# Designing a nanobody against a VapC family toxin

The target is a type II toxin-antitoxin system VapC family toxin from a Rubrobacteraceae bacterium.

Target sequence: MSADAGGAAQASGPTVIDASAVLAWLRDEPGSDTVAGRLDGSFLSAVNLSEVLQKHLAVGTLSGPEAAGFAGDLASLGLSVVPFREREAALAAVLWDETRRLGLGLADRACMATAVGFGLPALTADRPWAEVEWKGLSVELIR

Starting nanobody, numbered sequentially along the chain: QVQLQESGGGLVQAGGSLRLSCAASGNTPNLRIMGWYRQAPGKEREFVAAIKLSGSANYADSVKGRFTISRDNAKNTVYLQMNSLKPEDTAVYYCASFFKRYWGQGTQVTVSS

The predicted pose of the binder on its target:
């Protein structure tokens, strides 16, 4: 059986996707096809949704009412927005010591905490994430 | 300011094929992601397929391998090729833009056994 080595076929299954990866997909940046192949069944923290929306509102590509419908459109594409609750908040706080030297903020740690809590890899375009050493965290880069 | 008009629906036997078209008119430069939803009687509207300007596509699991979405950017038209149709594909099919939302009026697809 010859192997079809398309990018999506090599890395498959659910992930927790960060804002940088979602933005890369929306903007057709390098790594967009990798993200597209992982959308179905994957998750986005509501904190990272806020980052994506803020970027679009700041440059005027979405209005406020259109931003309100954004999560539904993501869900239609298979990407489920999940809440940021007490359990995620606690783990995001614990991740601070391993992430602060890399300049990674609360939104980045929210994605990581969500990924750890779900037992899924975190998918990002931001290379410093690959340097985070944490038991239970698996990071995949889209490019 | 954008209008979406579907065409190509109809009655077809199980195992058959149909091709739906969605023509966009008006101020269309913001239609970067377009797609299809469907709604069967008594059911919620559900996602079928989406396509980006680049041609990259996403599909609902229930239609993967049977349906193909494509677009002709010069004509501002999106297509849904539906093969191996089943009675459960019977629905009104709606064209939609993603994120900045516009809806078509819908076209009926009926698949008889």
């Amino acid at each position: 059986m010859s192997a079809d080595a398309g990018g999506a076929a090599q890395a498959s299954g659910p992930t927790v996707i960060d804002a940088s990866a979602v933005l890369a997909w929306l903007r057709d940046e390098p790594g967009s096809d990798t993200v597209a192949g992982r959308l179905d069944g994957s998750f986005l923290s509501a904190v990272n949704l806020s980052e994506v929306l803020q970027k679009h509102l700041a440059v005027g590509t979405l209005s406020g009412p259109e931003a309100a419908g954004f999560a539904g459109d993501l869900a239609s594409l298979g990407l489920s927005v999940v809440p940021f609750r007490e359990r995620e908040a606690a783990l995001a706080a614990v991740l601070w010591d391993e992430t602060r030297r890399l300049g990674l903020g609360l939104a980045d740690r929210a994605c990581m905490a969500t990924a750890v809590g779900f037992g899924l890899p975190a998918l990002t375009a931001d290379r410093p994430w690959a340097e985070v050493e944490w038991k239970g965290l698996s990071v995949e880069l889209i490019r | 300011q954008v209008q979406l008009q579907e065409s190509g629906g109809g009655l077809v036997q199980a195992g058959g094929s149909l091709r739906l078209s969605c023509a966009a008119s008006g101020n269309t430069p913001n239609l970067r992601i377009m797609g299809w939803y469907r709604q069967a009687p008594g059911k919620e509207r559900e996602f079928v397929a989406a396509i980006k300007l680049s041609g990259s596509a996403n599909y609902a699991d229930s239609v993967k391998g049977r349906f193909t979405i494509s677009r002709d950017n010069a004509k501002n038209t999106v297509y849904l090729q539906m093969n191996s149709l089943k009675p459960e594909d019977t629905a009104v099919y709606y064209c939609a833009s993603f994120f900045k939302r516009y809806w078509g009026q819908g076209t009926q697809v009926t698949v008889s056994s």

All structures and binding effects here are computational predictions, with no experimental measurements behind them.

## CDR2 near target Trp25 and Asp28

What happens with Lys52Arg and Lys100Gly? In the starting nanobody, our first reference, CDR2 Lys52 lies against target Trp25, forms a salt bridge with Asp28 and hydrogen bonds to Ser32. CDR3 Lys100 touches target Glu66 and pairs with its charge.

Result: The variant is less likely to bind, by the model, and has no reliable pose. Arginine keeps the charge but changes its geometry, while glycine cannot form a salt bridge. Either edit could be responsible.

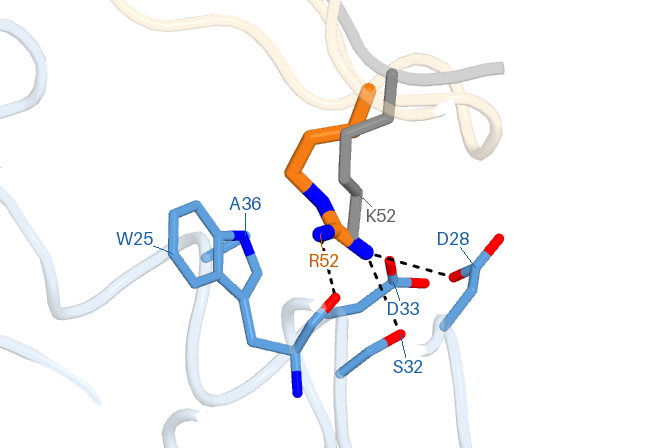
Lys52Arg near target Trp25, Asp28 and Ser32, with the old side chain gray, the new one orange and target residues blue. Throughout, dashed lines are the polar contacts of just the one model drawn; the description keeps to bonds found in a majority of the models.

How does Ile33Leu with Lys52Glu compare? CDR1 Ile33 rests on target Trp25, as does Lys52, which also pairs with target Asp28.

Result: The pair is predicted to be damaging, and the nanobody cannot be placed confidently. Glutamate would face another acid, a plausible source of repulsion, though leucine's different branching may also matter.

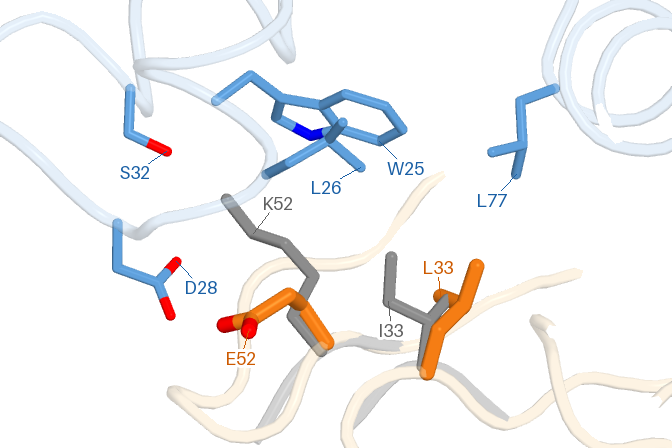
Lys52Glu and Ile33Leu near target Trp25 and Asp28.

What about Ala50Met and Lys52Tyr? CDR2 Ala50 only grazes target Leu77, while Lys52 meets target Trp25, Asp28 and Ser32.

Result: Binding is less likely, by the model, with no dependable pose. Tyrosine gives up the salt bridge, and methionine may crowd its neighbours. The starting design remains the reference.

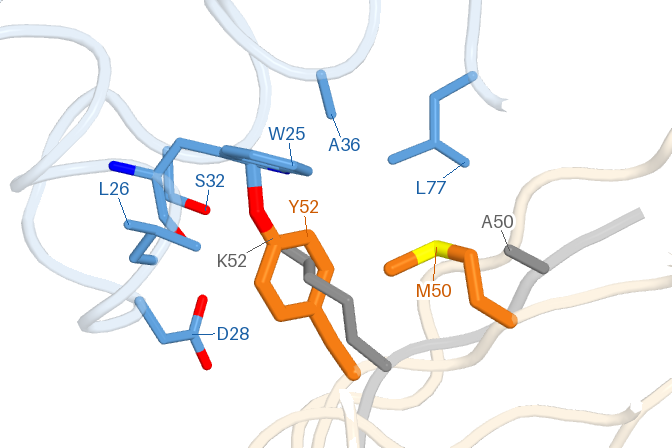
Lys52Tyr and Ala50Met near target Trp25, Asp28 and Leu77.

## CDR1 and CDR2 together

What follows from Arg32Lys and Ser56Arg? CDR1 Arg32 forms a salt bridge with target Asp28 and a hydrogen bond to the Leu26 backbone. CDR2 Ser56 hydrogen bonds to target Asp33.

Result: These edits are predicted to be advantageous, and the variant becomes the reference. Lys32 keeps the salt bridge without the backbone bond, and Arg56 only brushes target Ala36 and Gly37. Elsewhere, binder Arg101 gains a backbone hydrogen bond to target Glu66. That may help, but the edited residues' own contacts do not explain the gain.

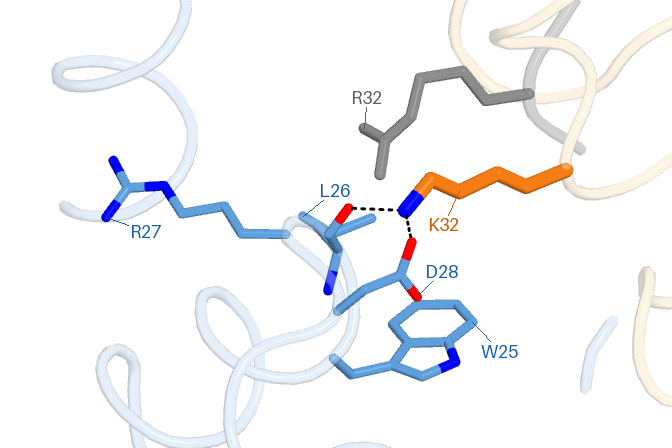
Arg32Lys near target Leu26 and Asp28.

How do Pro29Lys, Lys32Ile and Asn58Trp fare? CDR1 Pro29 has no lasting target contact, Lys32 pairs with target Asp28, and CDR2 Asn58 lies against target Leu77.

Result: This variant is more likely to bind, by the model, and all three edits carry forward. Lys29 makes no consistent contact, and Ile32 trades the salt bridge for a light touch on target Leu26. Trp58 spans target Trp25, Leu39 and Leu77. Covering this hydrophobic patch with a broad ring is the likeliest benefit, although the edit is not tested alone.

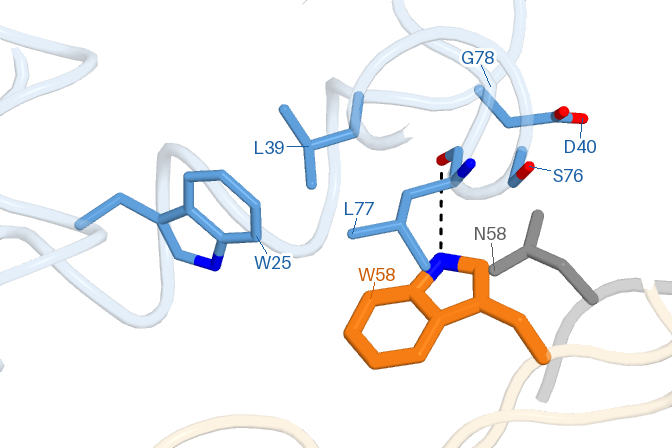
Asn58Trp near target Trp25, Leu39 and Leu77.

## The hydrophobic face of the target

What is the effect of Ile32Leu and Phe99Trp? Ile32 grazes target Leu26. CDR3 Phe99 nestles among target Trp25, Leu26, Phe70, Asp73, Leu74 and Leu77, and its backbone hydrogen bonds to Asp73.

Result: The variant is far less likely to bind, by the model, and lacks a credible pose. Since Ile32 makes so little contact, suspicion falls on tryptophan, whose larger ring may not fit the phenylalanine's space.

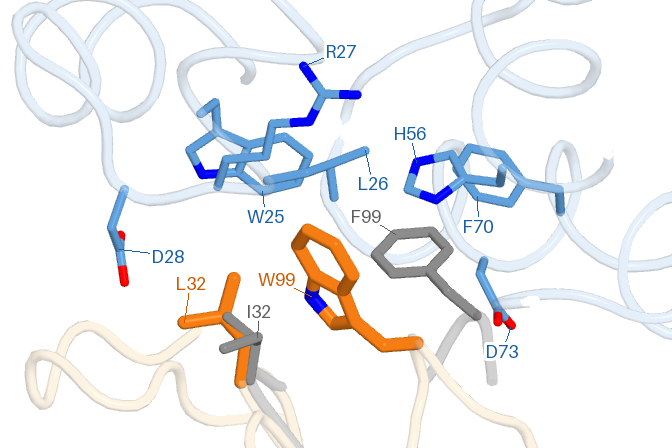
Phe99Trp and Ile32Leu near target Trp25, Leu26, Phe70 and Asp73.

And Arg56His with Phe99Arg? In the reference, Arg56 now lies against target Ala36 and hydrogen bonds to its backbone. Phe99 occupies the mostly nonpolar site around target Phe70.

Result: The combination is predicted to be severely damaging, with no reliable placement. Burying arginine among leucines and aromatic rings is probably costly, even with target Asp73 nearby. The histidine's share is unknown.

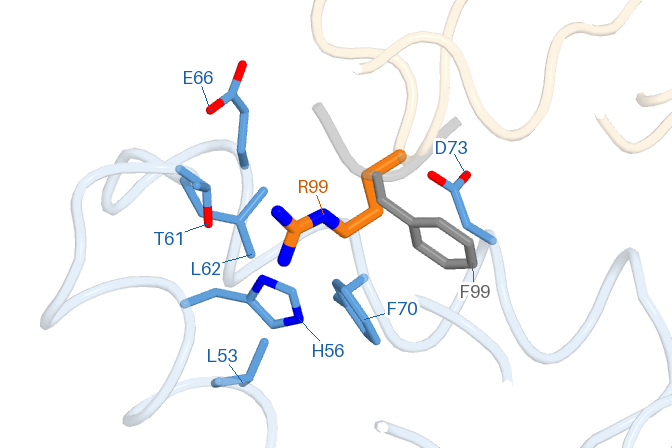
Phe99Arg near target Leu62, Glu66, Phe70 and Asp73.

Where do Trp58Phe and Lys100Arg lead? Trp58 covers target Trp25, Leu39 and Leu77, and Lys100 forms a salt bridge with target Glu66.

Result: Binding becomes much less likely, by the model, and no pose is trustworthy. Both edits keep their chemical class, so shape may matter: phenylalanine covers less surface, and arginine presents its charge differently.

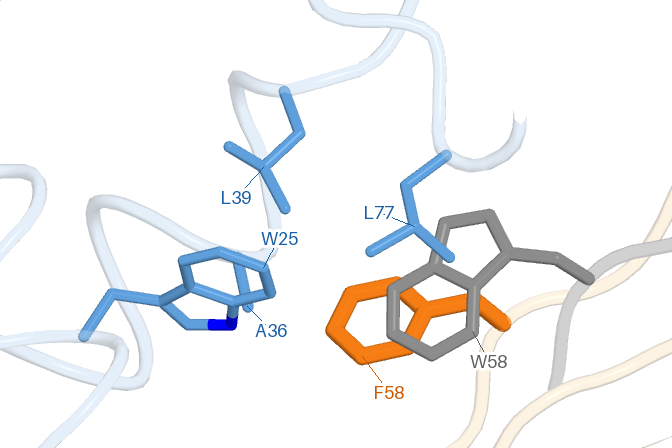
Trp58Phe near target Trp25, Leu39 and Leu77.

What do Trp58Met and Phe99Trp do together? Both original rings touch target Trp25 and Leu77, with Phe99 also reaching Leu26, Phe70 and Leu74.

Result: Heavy damage is predicted, and the pose is uncertain. Methionine lacks a broad, flat face. Phe99Trp has now fared badly with two different partners, which suggests a poor fit without proving it.

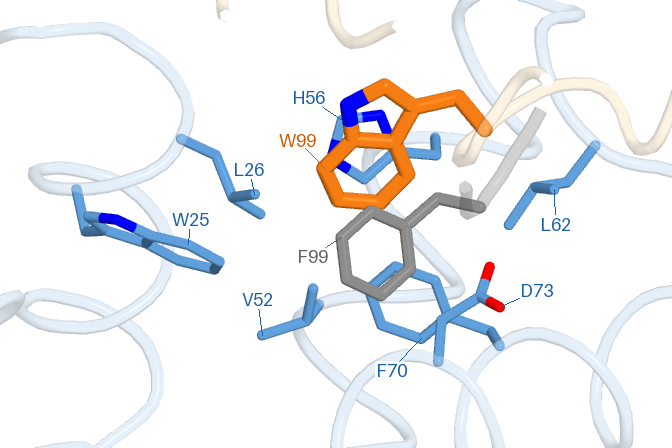
Phe99Trp near target Trp25, Leu26, Phe70 and Asp73.

## CDR2 and the neighbouring CDR3 contacts

How does the nanobody respond to Arg56Asn, Trp58Ser and Phe99Asn? Arg56 contacts target Ala36, while the two rings cover the nonpolar surface from target Leu39 to Phe70.

Result: By the model, it is far less likely to bind, and no convincing pose emerges. Small polar side chains probably leave much of that surface uncovered.

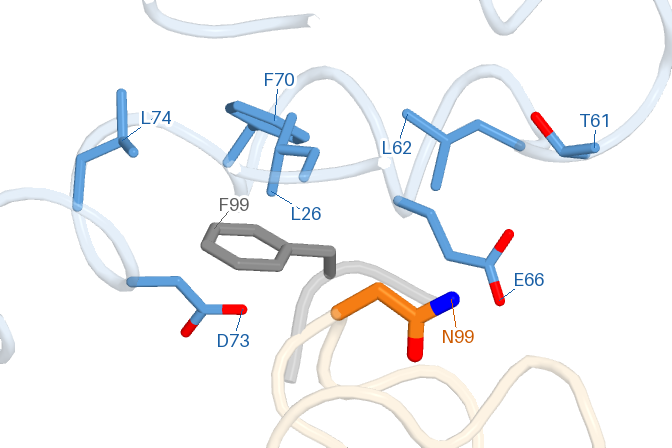
Phe99Asn near target Leu26, Phe70, Asp73 and Leu74.

What comes of Arg56Ser and Ala57Thr? Arg56 touches target Ala36 and bonds to its backbone, while CDR2 Ala57 has no lasting target contact.

Result: The pair is predicted to be strongly advantageous and gives the new reference. The restored Ser56 only grazes target Ala36, and Thr57 makes no consistent contact. Binder Ser54 gains a hydrogen bond to target Asp28, while Lys52 loses its bond to target Ser32. The loop may settle more favorably, but these contacts do not explain so large a gain.

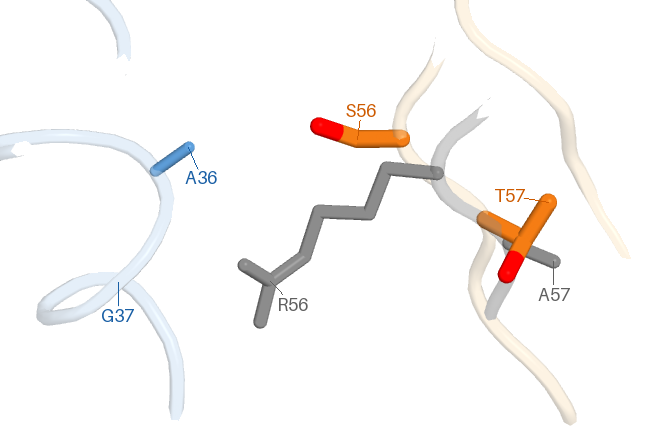
Arg56Ser and Ala57Thr near target Ala36 and Gly37.

What if Lys52His, Phe98Ile and Phe99Asn are combined? Lys52 lies on target Trp25, bonds to its backbone and pairs with Asp28. CDR3 Phe98 rests on target Asp73, Ser76 and Leu77, and Phe99 on Leu26, Phe70, Asp73 and Leu74.

Result: The variant is much less likely to bind, by the model, and its pose shifts. His52 keeps the Trp25 contacts, touches target Asp28 without a salt bridge and bonds to Ser32. Ile98 retains only target Leu77, while Asn99 moves to the target's Thr61 backbone and Leu62. Binder Lys100 loses target Glu66, and binder Ser54 switches from target Asp28 to Asp33. New contacts from binder Ile32 to target Asp28 and binder Phe47 to target Leu77 apparently cannot replace the lost aromatic packing and salt bridges.

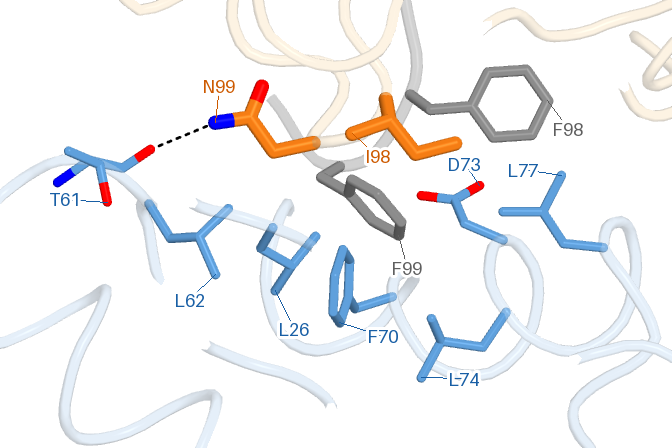
Phe99Asn and Phe98Ile near target Thr61, Leu62, Phe70 and Leu77.

## Around target Phe70 and Leu77

What is the outcome of Phe98Gly and Phe99Leu? The two phenylalanines cover the target helix from Phe70 to Leu77.

Result: They are predicted to be very damaging edits, leaving no reliable pose. Glycine removes a side chain and may loosen the loop, while leucine lacks the ring's flat surface.

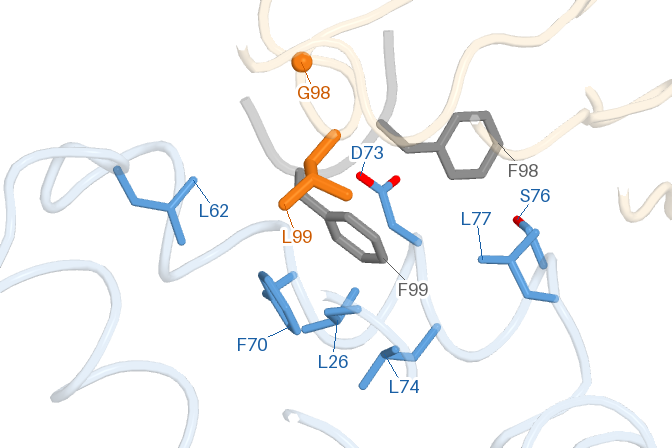
Phe99Leu and Phe98Gly near target Phe70, Asp73, Leu74 and Leu77.

How about Asn30Thr with Trp58Leu? CDR1 Asn30 lightly touches target Thr61. Trp58 spans target Trp25, Leu39 and Leu77, and now also hydrogen bonds to the Leu77 backbone.

Result: The chance of binding falls sharply, by the model, and the placement is uncertain. Leucine is the likelier cause, since it has neither tryptophan's reach nor its ring NH for hydrogen bonding.

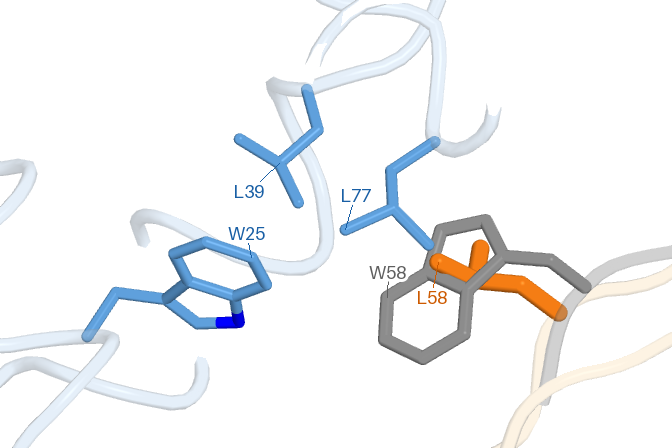
Trp58Leu near target Trp25, Leu39 and Leu77.

What do Phe98Pro, Phe99Ile and Arg101Glu bring? Both rings touch target Asp73 and nearby leucines. CDR3 Arg101 forms a salt bridge with target Asp73 and a backbone hydrogen bond to Glu66.

Result: This set is predicted to be highly damaging, with no dependable pose. Two rings disappear, proline constrains the backbone, and glutamate would face target acids. Any of these could contribute.

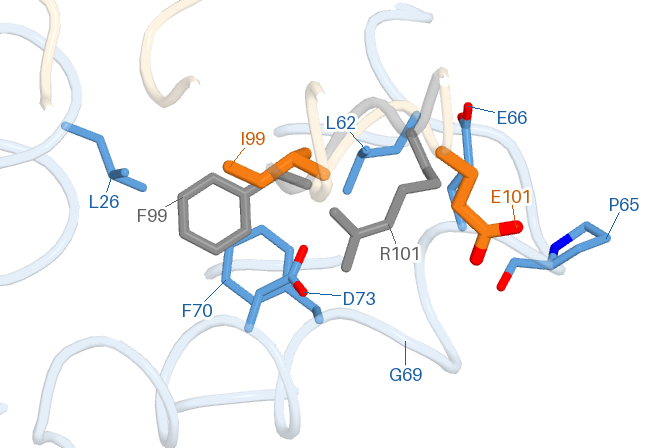
Phe99Ile and Arg101Glu near target Glu66, Phe70 and Asp73.

How do Phe98Tyr and Phe99Met compare with the reference? Phe98 lies on target Asp73, Ser76 and Leu77, and Phe99 reaches Leu26, Phe70, Asp73 and Leu74.

Result: The variant is far less likely to bind, by the model, and cannot be positioned confidently. Flexible methionine may fill the site less well than a rigid ring, and tyrosine's hydroxyl may be hard to accommodate.

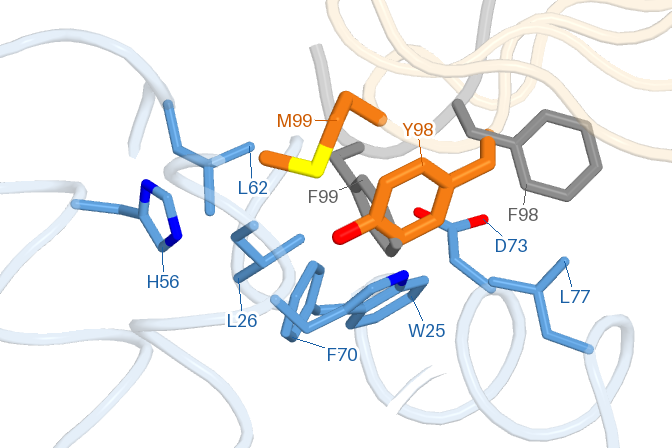
Phe99Met and Phe98Tyr near target Leu26, Phe70, Asp73 and Leu77.

## The whole interface

The best design overall is the reference obtained with Arg56Ser and Ala57Thr: QVQLQESGGGLVQAGGSLRLSCAASGNTKNLIIMGWYRQAPGKEREFVAAIKLSGSTWYADSVKGRFTISRDNAKNTVYLQMNSLKPEDTAVYYCASFFKRYWGQGTQVTVSS

It differs from the start by Pro29Lys, Arg32Ile, Ala57Thr and Asn58Trp, with position 56 back at serine. It is far more likely to bind, by the model, and its interface is predicted with confidence.

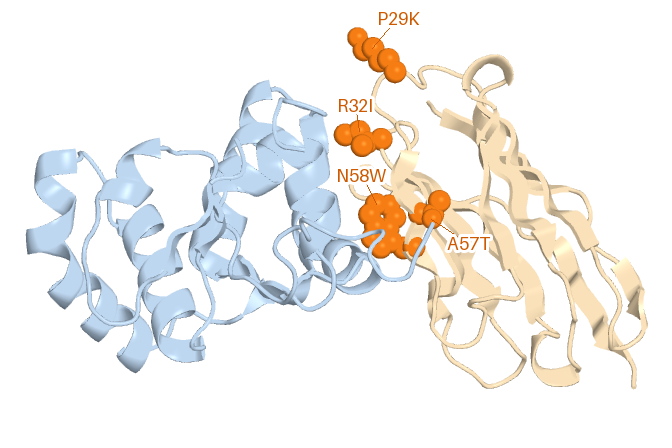
The final complex, with the target pale blue, the binder pale orange and side chains that differ from the start as orange spheres.

## What this target wants from a binder

The predictions favor aromatic side chains on the target's hydrophobic face: binder Trp58 across target Trp25, Leu39 and Leu77, Phe98 along Asp73, Ser76 and Leu77, and Phe99 among Leu26, Phe70 and Leu74. Binder Ile33 and framework Phe47 add packing on target Trp25 and Ser76, respectively.

Around that face, they favor positive charges opposite acids: binder Lys52 with target Asp28, Lys100 with Glu66, and Arg101 with Asp73. Binder Ser54 adds a hydrogen bond to target Asp28. Serine at binder position 56 is favored over arginine when accompanied by Thr57, and position 32 can do without its salt bridge.

The predictions argue against shrinking Trp58, replacing either CDR3 phenylalanine, or removing or reversing the charges at 52, 100 and 101. Even variants with conservative swaps at these positions fare poorly. Because every variant combines edits, the overall pattern is firmer than the verdict on any single residue.